Stepwise mutation of an antibody Fv against a bacterial Kazal-like domain

The target is a Kazal-like domain-containing protein from Bacteroidota, and the sequence used may be a single domain of it. The binder is an antibody Fv, a VH and a VL domain. Structures and outcomes alike are computed, not measured: each complex is a predicted structure, judged at its binding interface. Residues are numbered sequentially along each chain as shown.

Target sequence: MKTKSFIIALFALLMMSFQCEEQNPADEVLADCIDPELIRKDMACLMIYDPVCGCDGKTYGNSCLAGISGVKSFEKGECPK

Starting design: VH: EVQLQQSGAELVRPGALVKLSCKASGFDLTTFYIHWVKQRPEQGLELIGWILPLNGKAIYDPKFQDKASITADTSSNTAYLQLSSLTSEDTAVYYCARLGWGQKLYWGQGTTLTVSS VL: DIKMTQSPSSMSASLGESVTITCKASRDADKYVSWYQQKPWKSPKTLIYYADNLEDGVPSRFSGSGSGQDYSLTISSLESDDTATYYCLQVSKDTMTFGSGTKLELK

Backbone model:
Amino acid sequence: MKTKSFIIALFALLMMSFQCEEQNPADEVLADCIDPELIRKDMACLMIYDPVCGCDGKTYGNSCLAGISGVKSFEKGECPK
Amino acid sequence: EVQLQQSGAELVRPGALVKLSCKASGFDLTTFYIHWVKQRPEQGLELIGWILPLNGKAIYDPKFQDKASITADTSSNTAYLQLSSLTSEDTAVYYCARLGWGQKLYWGQGTTLTVSS
Amino acid sequence: DIKMTQSPSSMSASLGESVTITCKASRDADKYVSWYQQKPWKSPKTLIYYADNLEDGVPSRFSGSGSGQDYSLTISSLESDDTATYYCLQVSKDTMTFGSGTKLELK
């Protein structure tokens, strides 16, 4: 009985640890960066290239494109390479 | 770095349908406008239209509204130009392009389409 | 939308001469005009962007100028490699428009 309990508990710890290791910081950054309430799929943006770097690490062609994608914050210019 | 790689030459019959591809590398095409441009032999450059892949919304020059269908697949980072009811007037090189700094274009290498009976 | 009137449609010139190609916009283009060189079987190559900025790797004998409605490309000291067709492009917030092209041939 106790031996079975240790094996089950160790297996559960391994599965929890395995799941945590698969959690990747980029996924958390995307969740904090993108606000679904800001997404405007039907909105038109100007096509002028005036790039910004979004908090998601992606370059957007202009601030309007970042905004309609739901990006909460961005900085002027292309993202660093 | 920014590259647009277009599909290979096509030889097709009149009345057929063709779908040309433009694969982006060096950027995520989702949040950039992709333009399509036509050039008939010994002729100038004509804008067909453009798409914002984020929302799939395509805008067409009126001359091409009943000829062209522009789509994109963000998962493959690829834009497409579909041409229907092909005639000899559709024989041309087709370019995809993206705007860059100073509103210059980054050009794909072009795809030659030949419509021949 | 903005219309672009490019002239001349063709020209012949001698090696070492200076030539100027013009594009006139139907309204203020805000310097969003670029110039391209195209050789047979090749995609267009950027020469000038934002009216007067020389693209990296393009010889300094190419220059652009203009503002408002009037833009030009000047090629000083023509070389045989300059035989090509030249296009202007205007970009607005709503669309883009190509000039009709200028074929340059050497005498």

In the starting model, VH supplies most of the interface. In CDR-H1, Asp28 forms a salt bridge with target Lys58, the Thr31 side chain hydrogen-bonds to the backbone of target Thr59, Phe32 lies against target Tyr49, Thr59 and Gly61, and Tyr33 covers target Leu46 and Met47. In CDR-H2, Trp50 meets target Met47, Leu52 meets Leu65, Leu54 meets Ile68, and Asn55 hydrogen-bonds to the backbone of Lys41. CDR-H3 adds Arg98, Leu99, Trp101 and Gln103 along the target loop from Met47 to Pro51. From VL, only Lys93 in CDR-L3 makes firm contact, with target Leu46, Met47 and Ile48. This design is the first incumbent, and each trial below is compared with the incumbent of its moment.

Trial 1 makes the mutation Tyr32 to Asn in CDR-L1 of VL. The tyrosine sits at the edge of the interface and has no lasting contact with the target. The mutation is predicted to impair binding, so the incumbent stays. The new Asn32 only brushes target Ile48. A small polar side chain probably offers little to a hydrophobic isoleucine, but the contacts alone do not account for the loss.

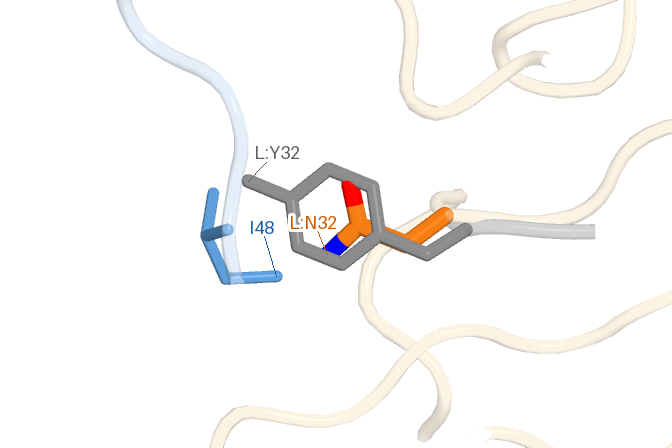
Close-up of VL Tyr32 to Asn with target Ile48, the old side chain in gray, the new one in orange and the target residue in blue. These views use one predicted model apiece and draw its polar contacts as dashes; the discussion ignores those that don't recur across predictions.

Trial 2 turns to CDR-H1 of VH with Thr31 to Leu. Thr31 hydrogen-bonds through its side chain to the backbone of target Thr59 and rests on target Tyr60. The predicted effect is negative, and the mutation is not carried forward. Leu31 lies against target Lys58 and Tyr60, and its backbone bonds to that of Gly61, yet the side-chain hydrogen bond to Thr59 is gone. Leucine has no polar group to replace it, which may be the cost.

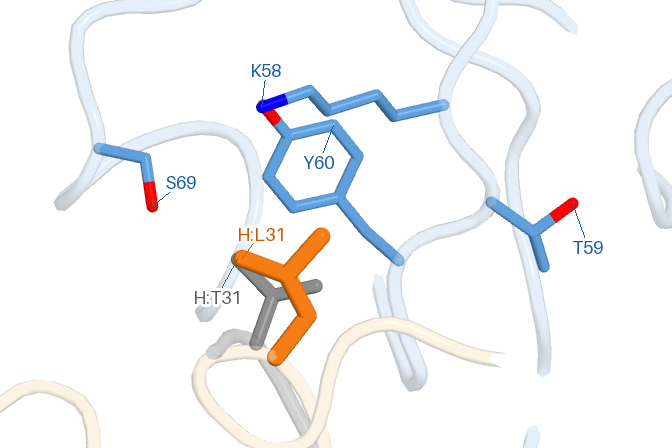
Close-up of VH Thr31 to Leu with target Lys58, Thr59, Tyr60 and Ser69.

In trial 3 the mutation is Ser92 to Tyr in CDR-L3 of VL. Ser92 makes only marginal contact with target Met47 and Ile48. The change is predicted to be harmless, neither helping nor hurting noticeably, and the incumbent is kept. Tyr92 still makes no more than a marginal contact, now with Ile48 alone, while VH Phe32 loses its packing against target Gly61. The added aromatic bulk seems to find no real partner here.

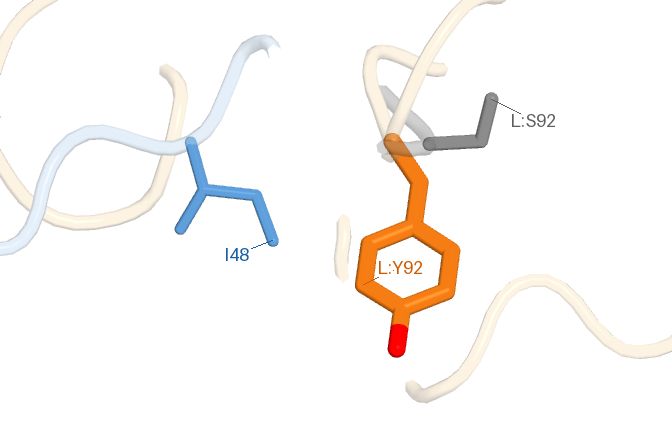
Close-up of VL Ser92 to Tyr with target Ile48.

Trial 4 returns to VH position 31 with Thr31 to Ser. The threonine being replaced bonds to the Thr59 backbone and rests on Tyr60 of the target. Predicted affinity is essentially unchanged, and the incumbent remains in place. Ser31 keeps the packing on Tyr60, but its hydrogen bond now goes to target Ser69 instead of Thr59. Serine retains a hydroxyl group, which plausibly explains why this swap is tolerated better than leucine.

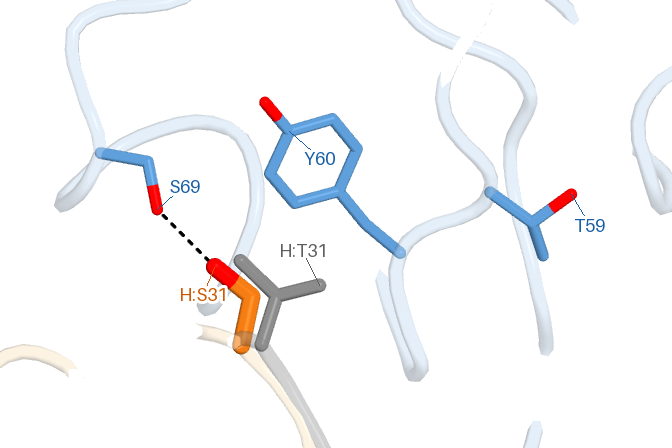
Close-up of VH Thr31 to Ser with target Thr59, Tyr60 and Ser69.

Trial 5 tests Arg98 to Met in CDR-H3 of VH. Arg98 hydrogen-bonds to target Tyr49. The mutation is predicted to destabilize the complex strongly, and it is dropped. The model does not settle on a reliable placement for Met98, so no new contact can be described with confidence. Methionine lacks both the charge and the hydrogen-bonding capacity of arginine, and losing these is a likely part of the penalty.

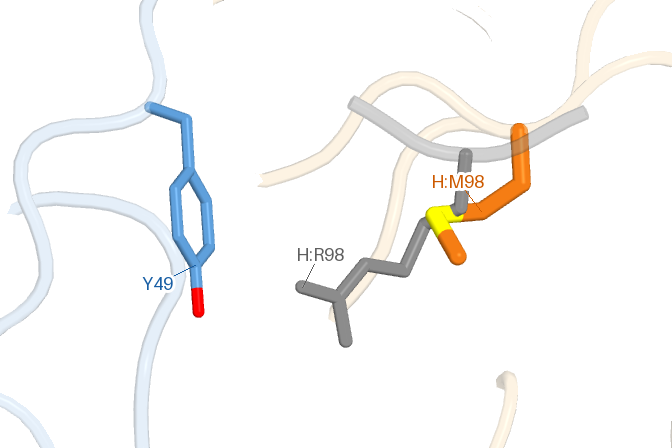
Close-up of VH Arg98 to Met with target Tyr49.

Trial 6 changes Tyr33 to Phe in CDR-H1 of VH, which amounts to removing one hydroxyl group. Tyr33 packs against target Leu46 and Met47, and its side chain hydrogen-bonds to the backbone of target Cys45. The mutation is predicted to improve binding, and the design carrying Phe33 becomes the incumbent. Phe33 keeps the packing on Leu46 and Met47 but gives up the hydrogen bond, while nearby Asp28 gains packing against target Lys58. A purely hydrophobic ring may simply suit this greasy patch better.

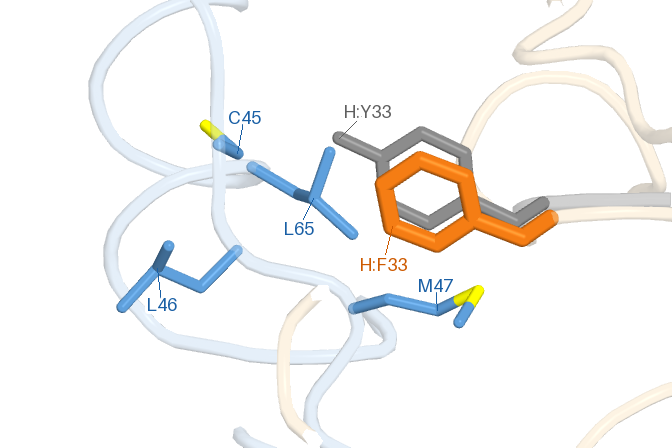
Close-up of VH Tyr33 to Phe with target Cys45, Leu46, Met47 and Leu65.

Trial 7, now on the Phe33 background, makes the neighboring mutation Phe32 to Tyr in VH. Phe32 touches target Tyr49, Thr59 and Gly61. This change is predicted to be harmful, and the incumbent stands. Tyr32 holds on to Tyr49 but loses Thr59 and Gly61. The extra hydroxyl adds polarity and size without gaining any hydrogen bond in the model, which could explain the drop.

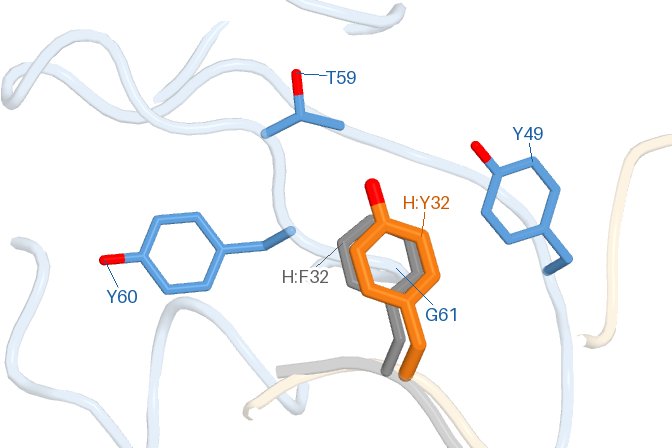
Close-up of VH Phe32 to Tyr with target Tyr49, Thr59, Tyr60 and Gly61.

In trial 8, VH Thr31 is mutated to Ile. In the current incumbent, Thr31 packs on target Tyr60, and its earlier hydrogen bond to Thr59 no longer appears. The mutation is expected to reduce affinity and is not kept. Ile31 still packs on Tyr60, but contacts around it disappear: Asp28 packing on target Lys58, Phe32 on Thr59, and the hydrogen bond from Arg98 to Tyr49. As with leucine, an aliphatic side chain without a hydroxyl appears to fit this polar edge poorly.

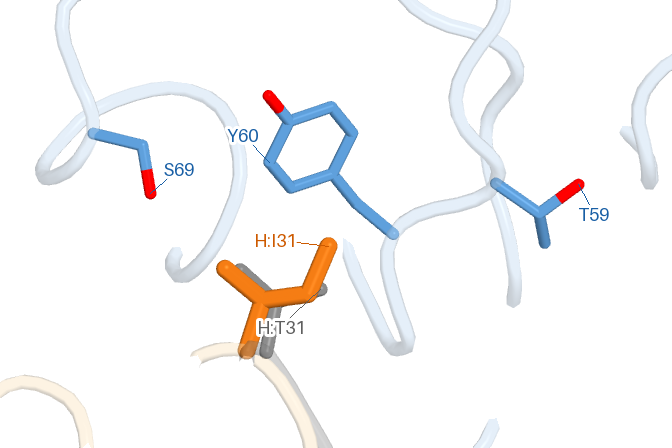
Close-up of VH Thr31 to Ile with target Thr59, Tyr60 and Ser69.

Trial 9 substitutes Leu99 with Phe in CDR-H3 of VH. Leu99 packs on target Met47. The mutation is predicted to destabilize the complex, so leucine is retained. Phe99 still packs on Met47; VH Phe33 gains target Leu65 and Gln103 gains packing on Tyr49, while VL Lys93 loses Ile48. That balance does not explain the result. The larger ring may be harder to accommodate, but this is only a guess.

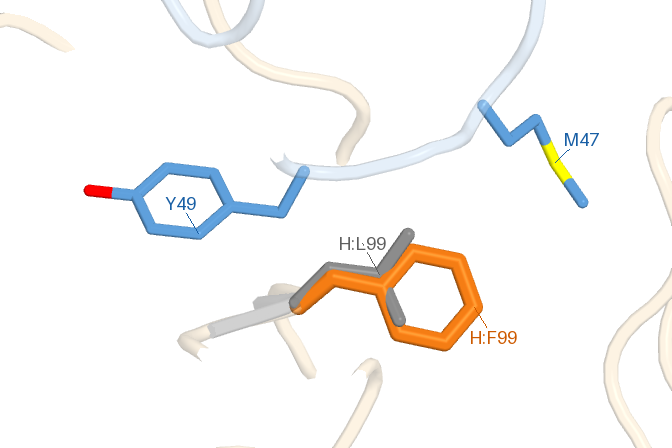
Close-up of VH Leu99 to Phe with target Met47 and Tyr49.

Trial 10 moves to CDR-L3 of VL with Val91 to Ile, an enlargement by one carbon. Val91 has only a marginal contact with target Met47. The predicted effect is negative, and the incumbent is unchanged. Ile91 does pack on Met47, and VH Leu99 gains target Ile48 and Tyr49. In exchange, VH Asp28 loses its packing on Lys58, and Phe32 loses Gly61. Local contact improves while the far side of the interface weakens, and the contacts give no clear reason why.

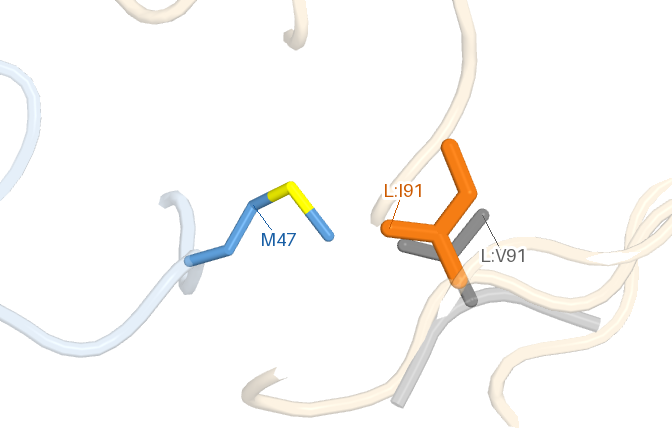
Close-up of VL Val91 to Ile with target Met47.

Trial 11 revisits VH position 32 with Phe32 to Ile. The phenylalanine in the incumbent covers target Tyr49, Thr59 and Gly61. The mutation is predicted to stabilize the complex by a large margin, and the design with both Phe33 and Ile32 becomes the incumbent. Ile32 itself touches only Tyr49. Next to it, however, Thr31 gains packing on target Lys58 and Thr59, and its side chain again hydrogen-bonds to the Thr59 backbone. A smaller, non-aromatic residue may leave Thr31 freer to engage this strand.

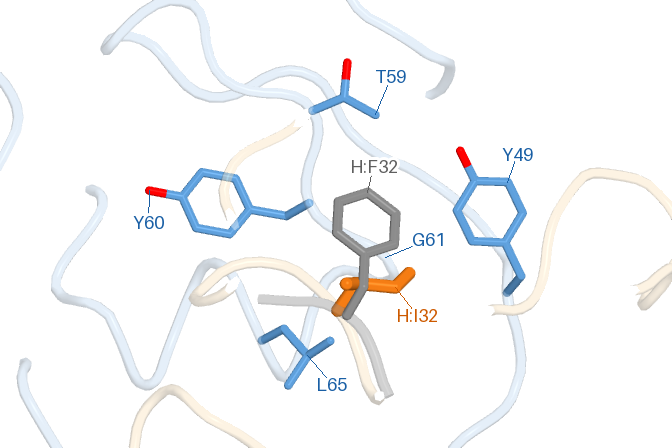
Close-up of VH Phe32 to Ile with target Tyr49, Thr59, Tyr60, Gly61 and Leu65.

Trial 12 mutates Leu54 to Phe in CDR-H2 of VH. Leu54 packs on target Ile68, in a helix. The mutation is expected to enhance affinity, and Phe54 joins Ile32 and Phe33 in the new incumbent. Phe54 keeps Ile68 and also reaches target Lys41 and Ser69. The likely reason is size: the larger aromatic side chain covers more of the surface between loop and helix.

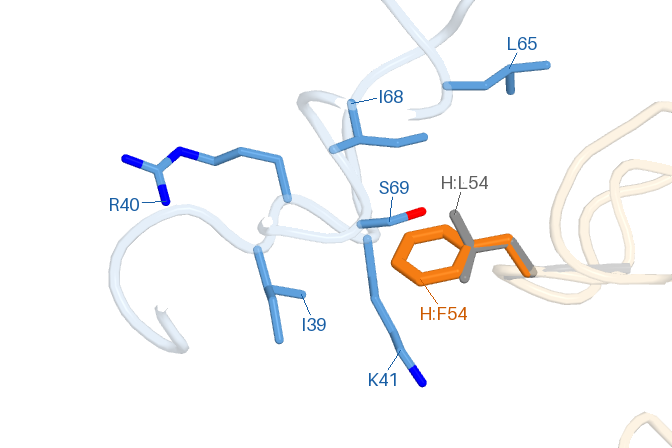
Close-up of VH Leu54 to Phe with target Ile39, Arg40, Lys41, Leu65, Ile68 and Ser69.

Trial 13 reverses a charge in CDR-L3 of VL with Lys93 to Glu. Lys93 packs on target Leu46 and Ile48, and its backbone hydrogen-bonds to the backbone of Met47. No meaningful change in binding is predicted, and lysine stays. Glu93 reproduces every one of these contacts. Since the hydrogen bond runs between backbones and the neighbors are hydrophobic, the sign of the charge probably matters little.

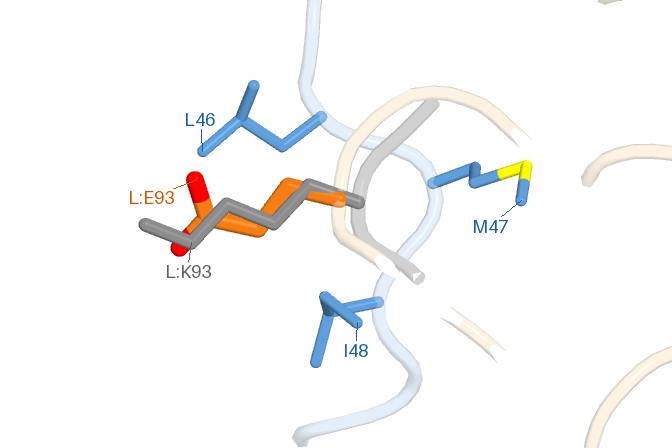
Close-up of VL Lys93 to Glu with target Leu46, Met47 and Ile48.

Trial 14 places a histidine at VL position 92, as Ser92 to His. Ser92 grazes target Met47 and does little else. The mutation is predicted to be harmless but brings no benefit, so the incumbent holds. His92 has no lasting contact with the target. As with tyrosine at this position, a larger ring appears to find nothing to pack against.

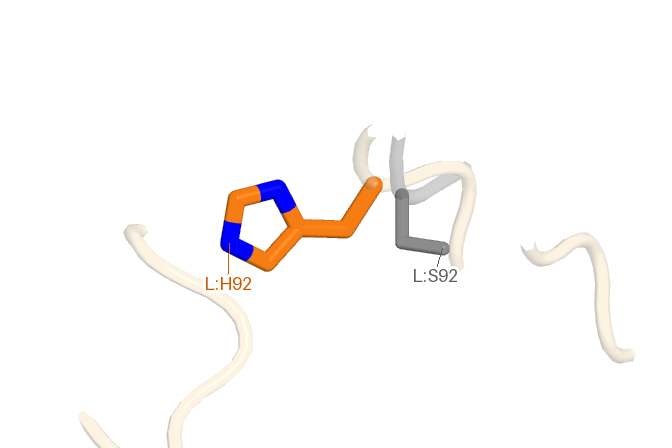
Close-up of VL Ser92 to His, with no target residue close enough to be drawn.

Trial 15 swaps Asp30 for Lys in CDR-L1 of VL. Asp30 has no lasting contact with the target. The predicted effect is neutral, and the mutation is not adopted. Lys30 makes no lasting contact either, although nearby VL Tyr32 gains packing on target Ile48. The charge change probably has little consequence because the side chain lies away from the target.

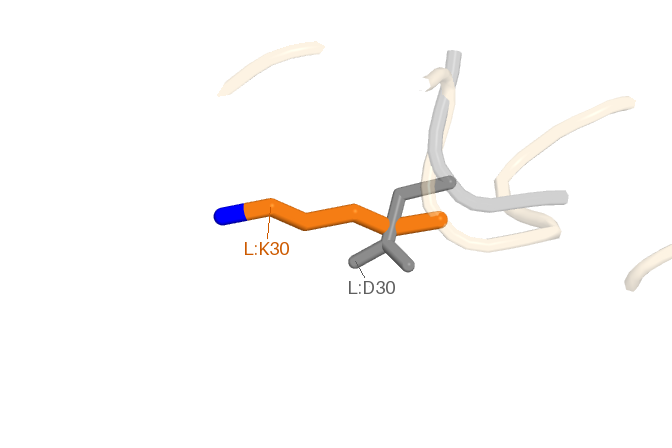
Close-up of VL Asp30 to Lys, with no target residue close enough to be drawn.

The best design overall is therefore the incumbent from trial 12. It carries Phe32 to Ile, Tyr33 to Phe and Leu54 to Phe in VH, with VL unchanged, and is predicted to bind far better than the starting design.

Final design: VH: EVQLQQSGAELVRPGALVKLSCKASGFDLTTIFIHWVKQRPEQGLELIGWILPFNGKAIYDPKFQDKASITADTSSNTAYLQLSSLTSEDTAVYYCARLGWGQKLYWGQGTTLTVSS VL: DIKMTQSPSSMSASLGESVTITCKASRDADKYVSWYQQKPWKSPKTLIYYADNLEDGVPSRFSGSGSGQDYSLTISSLESDDTATYYCLQVSKDTMTFGSGTKLELK

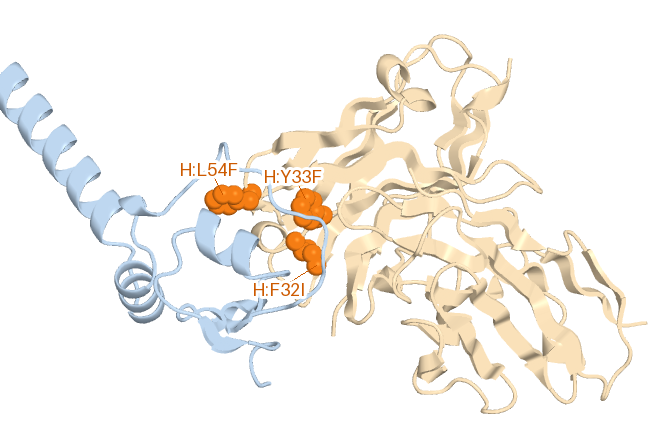
The whole final complex, with the target in pale blue, the binder in pale orange and the side chains that differ from the start as orange spheres.

Taken together, the predictions favor a binder that meets this target mainly through VH. At the strand of target Lys58 to Tyr60, they favor an acidic Asp28 facing Lys58 and a small hydroxyl residue at position 31; leucine and isoleucine there are both predicted to be harmful. Position 32 favors isoleucine over either aromatic residue tested, and position 33 favors phenylalanine over tyrosine against Leu46 and Met47. Position 54 favors a large aromatic side chain spanning Lys41, Ile68 and Ser69.

In CDR-H3, the predictions favor keeping Leu99 on Met47 and avoiding methionine in place of Arg98, although the Arg98 contact with Tyr49 is absent from the final model, so its role remains uncertain. Trp50, Leu52, Asn55, Trp101 and Gln103 also carry contacts in the final model, but none was varied. In VL, it seems best to keep Tyr32 and Val91, while positions 30, 92 and 93 tolerate the changes tried and offer little gain. More contacts do not guarantee a better prediction: Ile91 adds contact locally and still fares worse, whereas Ile32 touches less itself and fares far better.